# Swapping side chains in a minibinder for a HicB antitoxin

The target was a type II toxin-antitoxin system HicB family antitoxin from Herbaspirillum.

Target sequence: MELLLAIQKDENSVFGVTVPAIEGCFSWGDTLEEAVKNARDAIEMHLDATLEIGGEIGIANVELDEVKRNFENAHFVFIEIDDRKVDRSPERINISVPRFVLNKIDDYVETRHESRSGFLARAALRTISEESDIDNTTHAPA

Starting binder: SRRRRGGRSLLRLVFLHNLINVVTMFAKGNSVAPQMMEEIARRAKQFDIEELIEELEEMKEEAPEEQREAIERAIEFLRSLQ

Predicted starting complex, target first:
């Protein structure tokens, strides 16, 4: 997806970046190029956090003329963001699952107004989130 | 380093990252940072402010010295909201 950045800099200050489509998404840099790179990282952090908790992706439609009125003296840049991780479009797949596991799934969802596919997607996202939290040693230099 | 567990929200971490960015912009004289701080103040109400401060204190202990002032400013900002 393409997202608009509003980049503002006063004399003797850093470049400040606002993402009009995403409330609370800010970054900065000493150069324009650095500010844009950091804005990309901030956007991806926002998408990751929103997706992980199963929340709605808070990306608003924004009109350039409206944004120009709200961000006086800004540089405006469009950036491309890889949105495949937030693509909610369903895809039909064929899988093989041990019958006893499928029976457990079907028993579970029967009373919850949830589909077999909905359960599998939710369970997969939960498991991925938990394993990401376990990978904690980061690359800290010590 | 203790590994935290129990479903700590990535939204909290993203919020703290944005807070540190805004207070840094403000300290560096960016004239739109005050408006961003107003938005941050509204969003902070969605969290437990004392818990945010505790997390920032932990981050400060492990941060390089050049980042500690920005984290301290973030802590002071959150305390001003209480």
């Amino acid at each position: 997806m393409e997202l608009l950045l509003a980049i503002q800099k006063d004399e003797n200050s850093v470049f400040g970046v606002t993402v009009p489509a995403i409330e609370g998404c800010f970054s900065w840099g000493d150069t324009l190029e650095e500010a844009v790179k950091n804005a990309r990282d901030a956007i991806e952090m926002h998408l990751d956090a929103t997706l992980e908790i199963g929340g709605e992706i808070g990306i608003a439609n924004v009109e350039l003329d409206e944004v120009k009125r709200n961000f006086e003296n800004a540089h405006f840049v469009f950036i491309e963001i890889d949105d495949r991780k937030v693509d909610r479009s369903p895809e039909r797949i064929n899988i093989s699952v041990p019958r006893f596991v499928l029976n457990k799934i079907d028993d579970y969802v029967e009373t919850r107004h949830e589909s077999r596919s909905g359960f599998l997607a939710r369970a997969a996202l939960r498991t991925i989130s938990e394993e990401s939290d376990i990978d904690n040693t980061t690359h800290a230099p010590a | 380093s203790r590994r935290r567990r129990g479903g700590r929200s990535l939204l909290r971490l993203v919020f703290l990252h944005n807070l540190i960015n805004v207070v840094t912009m403000f300290a560096k004289g960016n004239s739109v940072a005050p408006q961003m701080m107003e938005e941050i103040a509204r969003r902070a109400k969605q969290f437990d402010i004392e818990e945010l401060i505790e997390e920032l204190e932990e981050m400060k202990e492990e941060a390089p010295e050049e980042q500690r002032e920005a984290i301290e400013r973030a802590i002071e900002f959150l305390r001003s909201l209480q």

All structures and outcomes here were predicted by computer, and none was tested experimentally.

## 1. N18W

Binder Asn18, in the first helix, hydrogen-bonded to the backbone of target Gly24 and Phe26. Swapping it for tryptophan brought a predicted loss in affinity against the parent, meaning the best design so far. The mutant could not be placed reliably on the target, probably because a bulky ring could not reproduce the small amide's bonds.

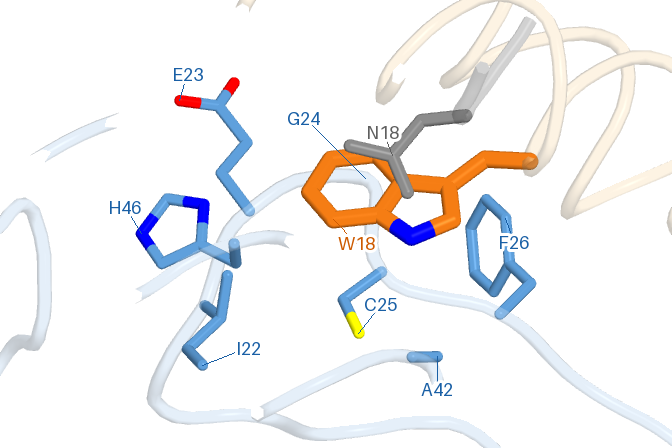
N18W near target Gly24 and Phe26, with the old side chain gray, the new one orange and target residues blue. In every panel, a dashed line is a polar contact in that particular model; only those that persist from model to model count as bonds in the text.

## 2. T24V

Binder Thr24, further along that helix, rested against target Trp28. Honestly, the T24V mutant looked like a wash in the prediction and was not kept. The similarly shaped valine touched the same ring, suggesting that threonine's hydroxyl added little.

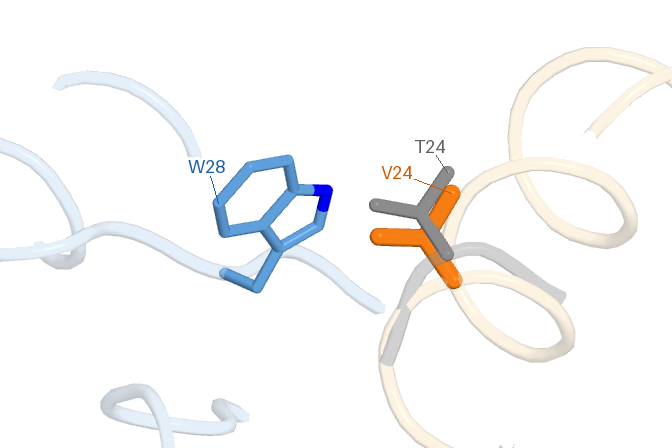
T24V beside target Trp28.

## 3. R5H+R43L

Binder Arg5 had no lasting target contact, while Arg43, in the second helix, formed a salt bridge with target Glu23. Predicted binding was stronger with both swaps, and this mutant became the parent.

His5 also stayed free of the target, and Leu43 lay against target Glu23. That salt bridge was apparently dispensable, though neither swap could be credited alone.

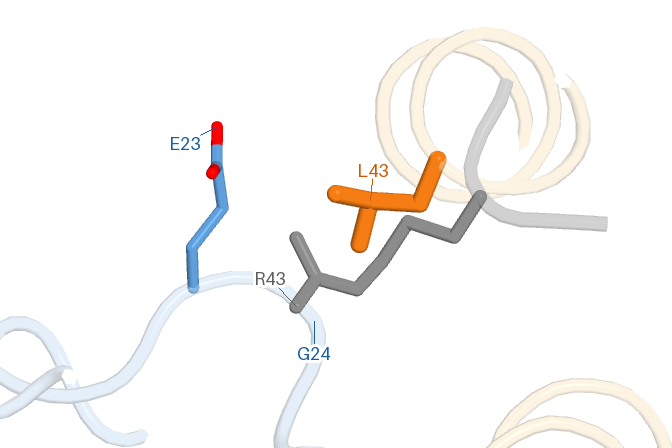
R43L beside target Glu23 and Gly24.

## 4. R3L+G29E+L43G

In the new parent, Arg3 paired with target Asp133, loop residue Gly29 grazed target Asp10 and Ser13, and Leu43 met target Glu23. Together, the swaps greatly worsened modelled binding.

Leu3 only brushed target Ile134, Glu29 kept glycine's faint contacts, and Gly43 lost touch with the target. Lost packing, a helix loosened by glycine or an acid near target Asp10 could each have contributed.

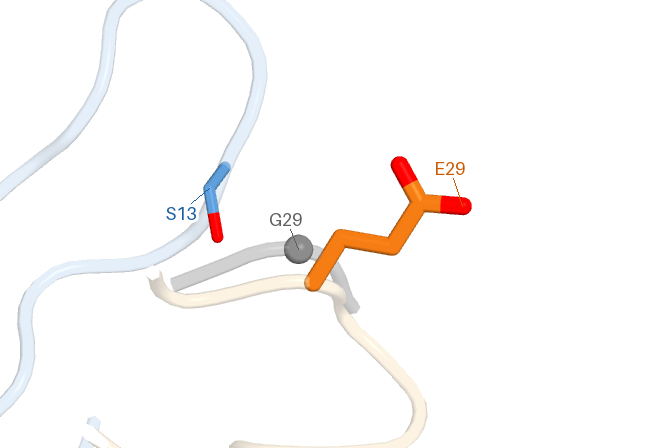
G29E near target Ser13.

## 5. H17F+N30E+V32P

Binder His17 touched target Met45, Asn30 in the loop hydrogen-bonded to the backbone of target Val14, and Val32 touched target Gln8. Against the parent, this mutant lost heavily on predicted binding.

No dependable bound arrangement emerged. Glu30 may have been repelled by target Asp10, although the larger ring at 17 or proline in the second helix might also have hurt.

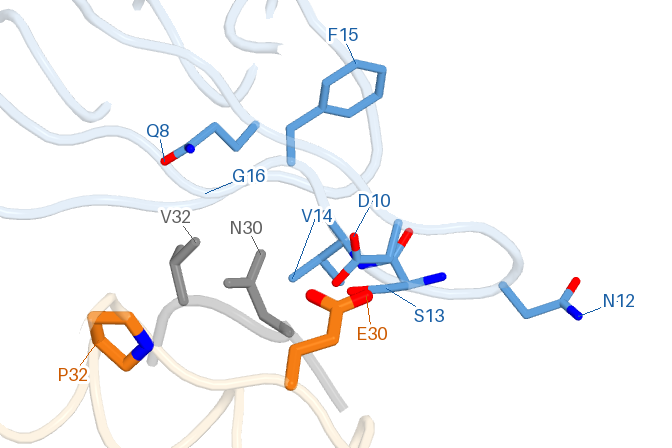
N30E+V32P laid onto the parent's pose, near target Gln8, Asp10 and Val14.

## 6. G6S+S31N

Binder Gly6 skimmed target Glu52, and Ser31 hydrogen-bonded to target Asp10 through both backbone and side chain. As far as computed binding went, the pair was neutral, so the parent stayed.

Ser6 remained peripheral, while Asn31 preserved the bonds and added packing against target Asp10. Another small polar residue seemed able to do serine's job.

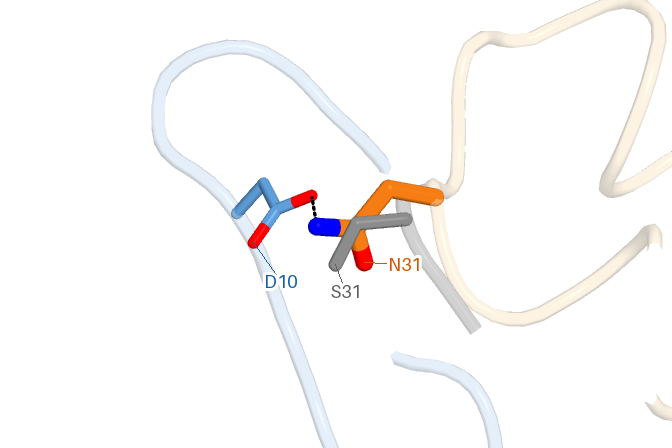
S31N beside target Asp10.

## 7. L10K+N18F+S31Y

Binder Leu10 lay against target Asp48, Ala49 and Glu52. Asn18 bonded to the target backbone, and Ser31 to target Asp10. Swapping all three produced a large drop in predicted affinity.

The binder's placement became uncertain. As with N18W, an aromatic ring at 18 may have disrupted the backbone bonds, but the other swaps could share the blame.

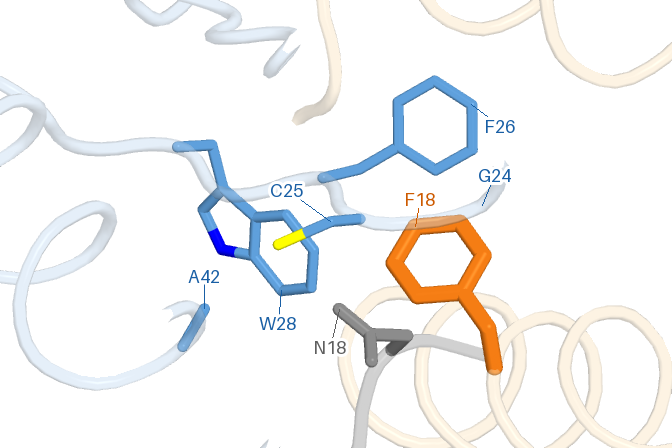
N18F near target Gly24, Phe26 and Trp28.

## 8. R3K+L11W+R42H

Binder Arg3 and Arg42 formed salt bridges with target Asp133 and Glu23, respectively, while Leu11 touched target Ala49 and Ile53. In the prediction this mutant looked like a draw, and it was set aside.

Both bridges disappeared, while Trp11 kept leucine's partners and also reached target His46 and Thr50. Broader packing may have offset the lost bridges, or neither mattered much.

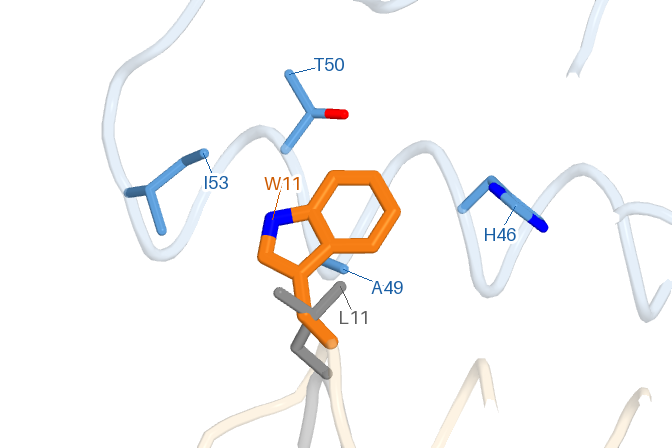
L11W beside target His46, Ala49, Thr50 and Ile53.

## 9. L11Y+N30G+M36I

Binder Leu11 contacted target Ala49 and Ile53, Asn30 bonded to target Val14, and Met36 leaned on target Phe26. The mutant's modelled binding was far weaker than the parent's.

Tyr11 retained only target Ala49, Gly30 made glancing contacts, and Ile36 switched to target Thr18 and Phe71. Binder Asn18 and Asn21 also lost their bonds to target Phe26, and Ser31 its backbone bond to target Asp10. The whole interface seemed to have slipped.

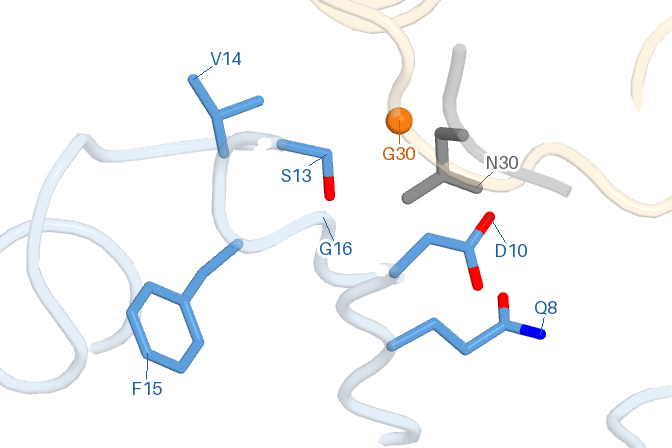
N30G near target Ser13 and Val14.

## 10. L10I+A27M+Q35P

Binder Leu10 sat against target Asp48, Ala49 and Glu52, whereas Ala27 and Gln35 had no consistent partners on the target. This combination improved predicted binding and became the parent.

Ile10 touched only target Ala49 and Glu52, while Met27 and Pro35 stayed off the interface. The contacts did not explain the gain.

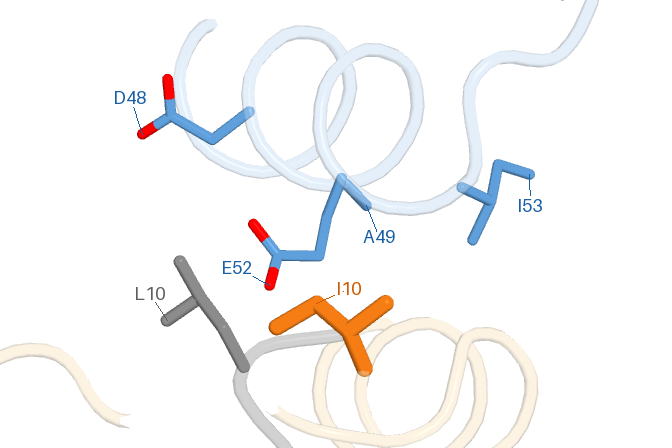
L10I near target Asp48, Ala49 and Glu52.

## 11. N30L

Binder Asn30 still hydrogen-bonded to the backbone of target Val14. Against the parent, N30L won on predicted binding and was carried forward.

Leu30 gave up the bond and settled against target Lys9 and Ser13. Nonpolar contact with the carbon-rich parts of this loop was probably worth more than a hydrogen bond that water could also supply.

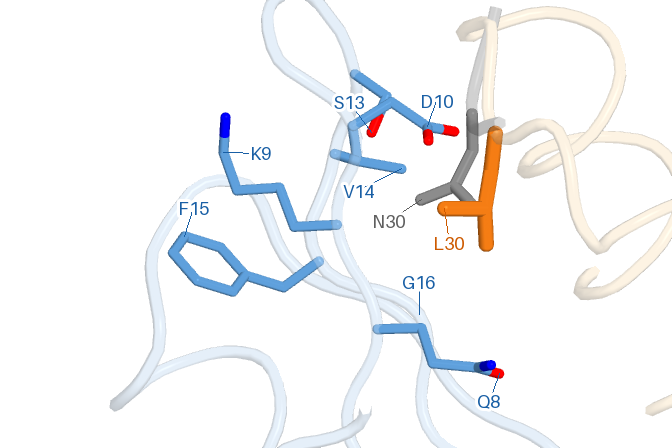
N30L near target Lys9, Ser13 and Val14.

## 12. L30E

The parent's new Leu30 nestled against target Lys9 and Ser13. For computed binding, glutamate there was severely detrimental.

The mutant had no convincing position on the target. Despite the nearby target Lys9, a negative charge seemed unwelcome, perhaps because of target Asp10 or the cost of shedding water.

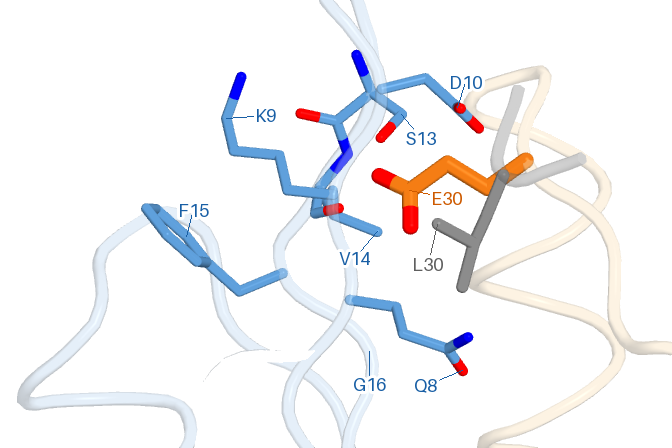
L30E laid onto the parent's pose, near target Lys9, Asp10 and Ser13.

## 13. F26K+D48S

Neither binder Phe26, in the first helix, nor binder Asp48, in a loop, consistently touched the target. The double swap gave a predicted loss in affinity.

The replacements stayed off the target too, yet contacts shifted elsewhere: binder Val32 left target Gln8, and binder Glu39 left target Phe26. The swaps may have disturbed the binder's own fold.

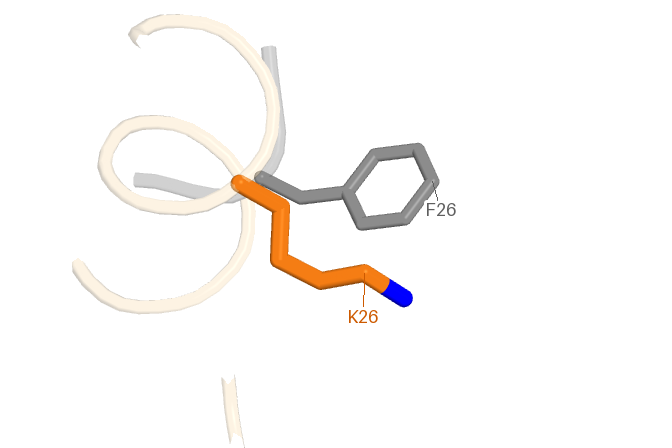
F26K, with no target residue close enough to draw.

## 14. G7P

Binder Gly7, early in the first helix, just reached target Ile53. G7P looked no better or worse in the prediction, leaving the parent in place. Pro7 made fuller contact with that isoleucine, apparently too little to matter.

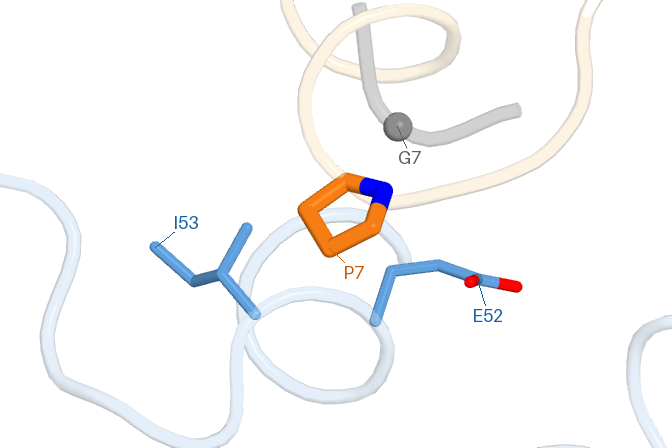
G7P beside target Glu52 and Ile53.

## 15. M37L+D48S+L52M

Binder Met37, Asp48 and Leu52 all lacked stable target contacts. The mutant's expected binding was on par with the parent's, and it was not adopted.

The new residues also stayed out of the interface. Tolerance of D48S here hinted that F26K had caused the loss in mutant 13, though neither was tested alone.

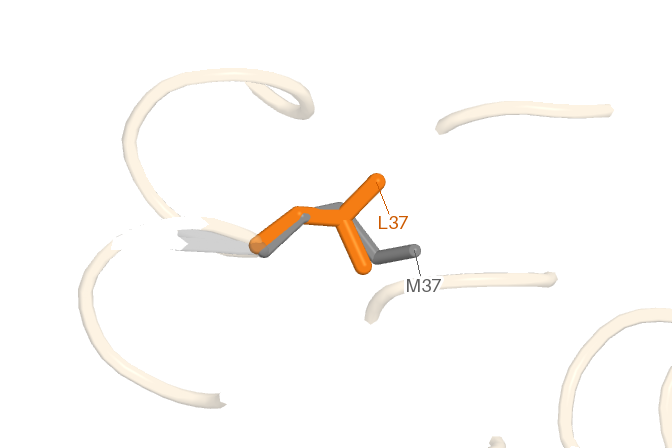
M37L, with no target residue close enough to draw.

## 16. L30D

Aspartate replaced binder Leu30, the residue resting on target Lys9 and Ser13. The swap sharply worsened predicted binding.

Asp30 still touched target Ser13 but put its charge close to target Asp10. Repulsion would explain both this result and L30E.

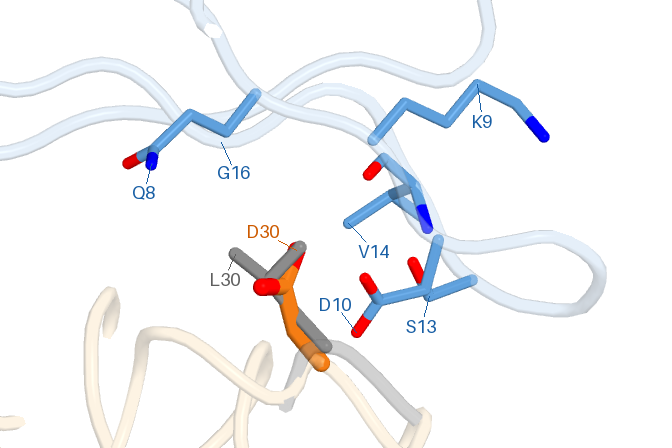
L30D near target Lys9, Asp10 and Ser13.

## 17. R3Q

In this parent, Arg3 no longer held a persistent target contact. R3Q tied on modelled binding and was not kept. Gln3 found no partner either, suggesting that this position contributed little.

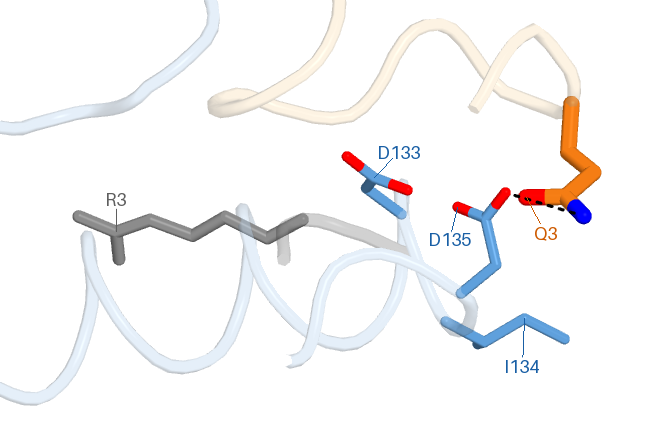
R3Q near target Asp133, Ile134 and Asp135, with the parent laid onto the mutant's pose.

## What the predictions favor

The best design carried R5H+L10I+A27M+N30L+Q35P+R43L and was predicted to bind far better than the start.

Final binder: SRRRHGGRSILRLVFLHNLINVVTMFMKGLSVAPPMMEEIARLAKQFDIEELIEELEEMKEEAPEEQREAIERAIEFLRSLQ

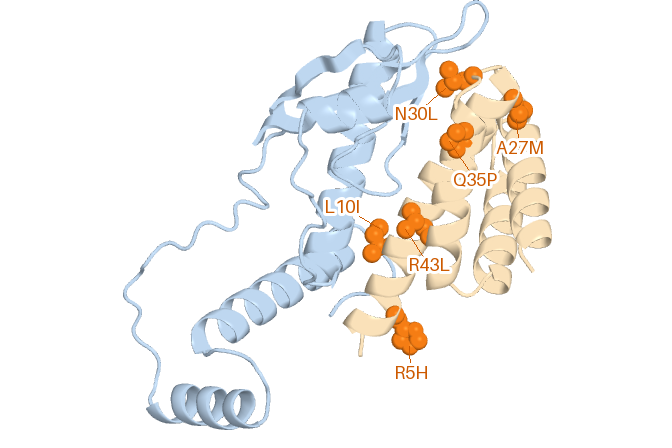
The final complex, with the target pale blue, the binder pale orange and side chains that differ from the start as orange spheres.

The predictions favor a first helix that meets the target's backbone with small amides: Asn18 bonded to target Gly24 and Phe26, and Asn21 to target Phe26. Largely nonpolar contacts surrounded them, though many were never varied. Binder Val22, Met25, Met36 and Ile40 covered target Phe26, while binder Thr24, Met25 and Lys28 met target Trp28. Binder Ile10, Leu11, Val14 and His17 lined the target helix bearing Met45, Ala49 and Ile53.

In the binder's loop, the predictions favor hydrophobic leucine at 30, the only gain traced to a single swap, and a small hydrogen-bonding residue at 31 facing target Asp10. Near target Glu23, binder Leu43 supplied packing and Arg42 a salt bridge.

They argue against acids at binder position 30 and bulky aromatics at 18. Glycine at 30 or 43 and lysine at 26 also deserve caution, although those appeared only alongside other swaps.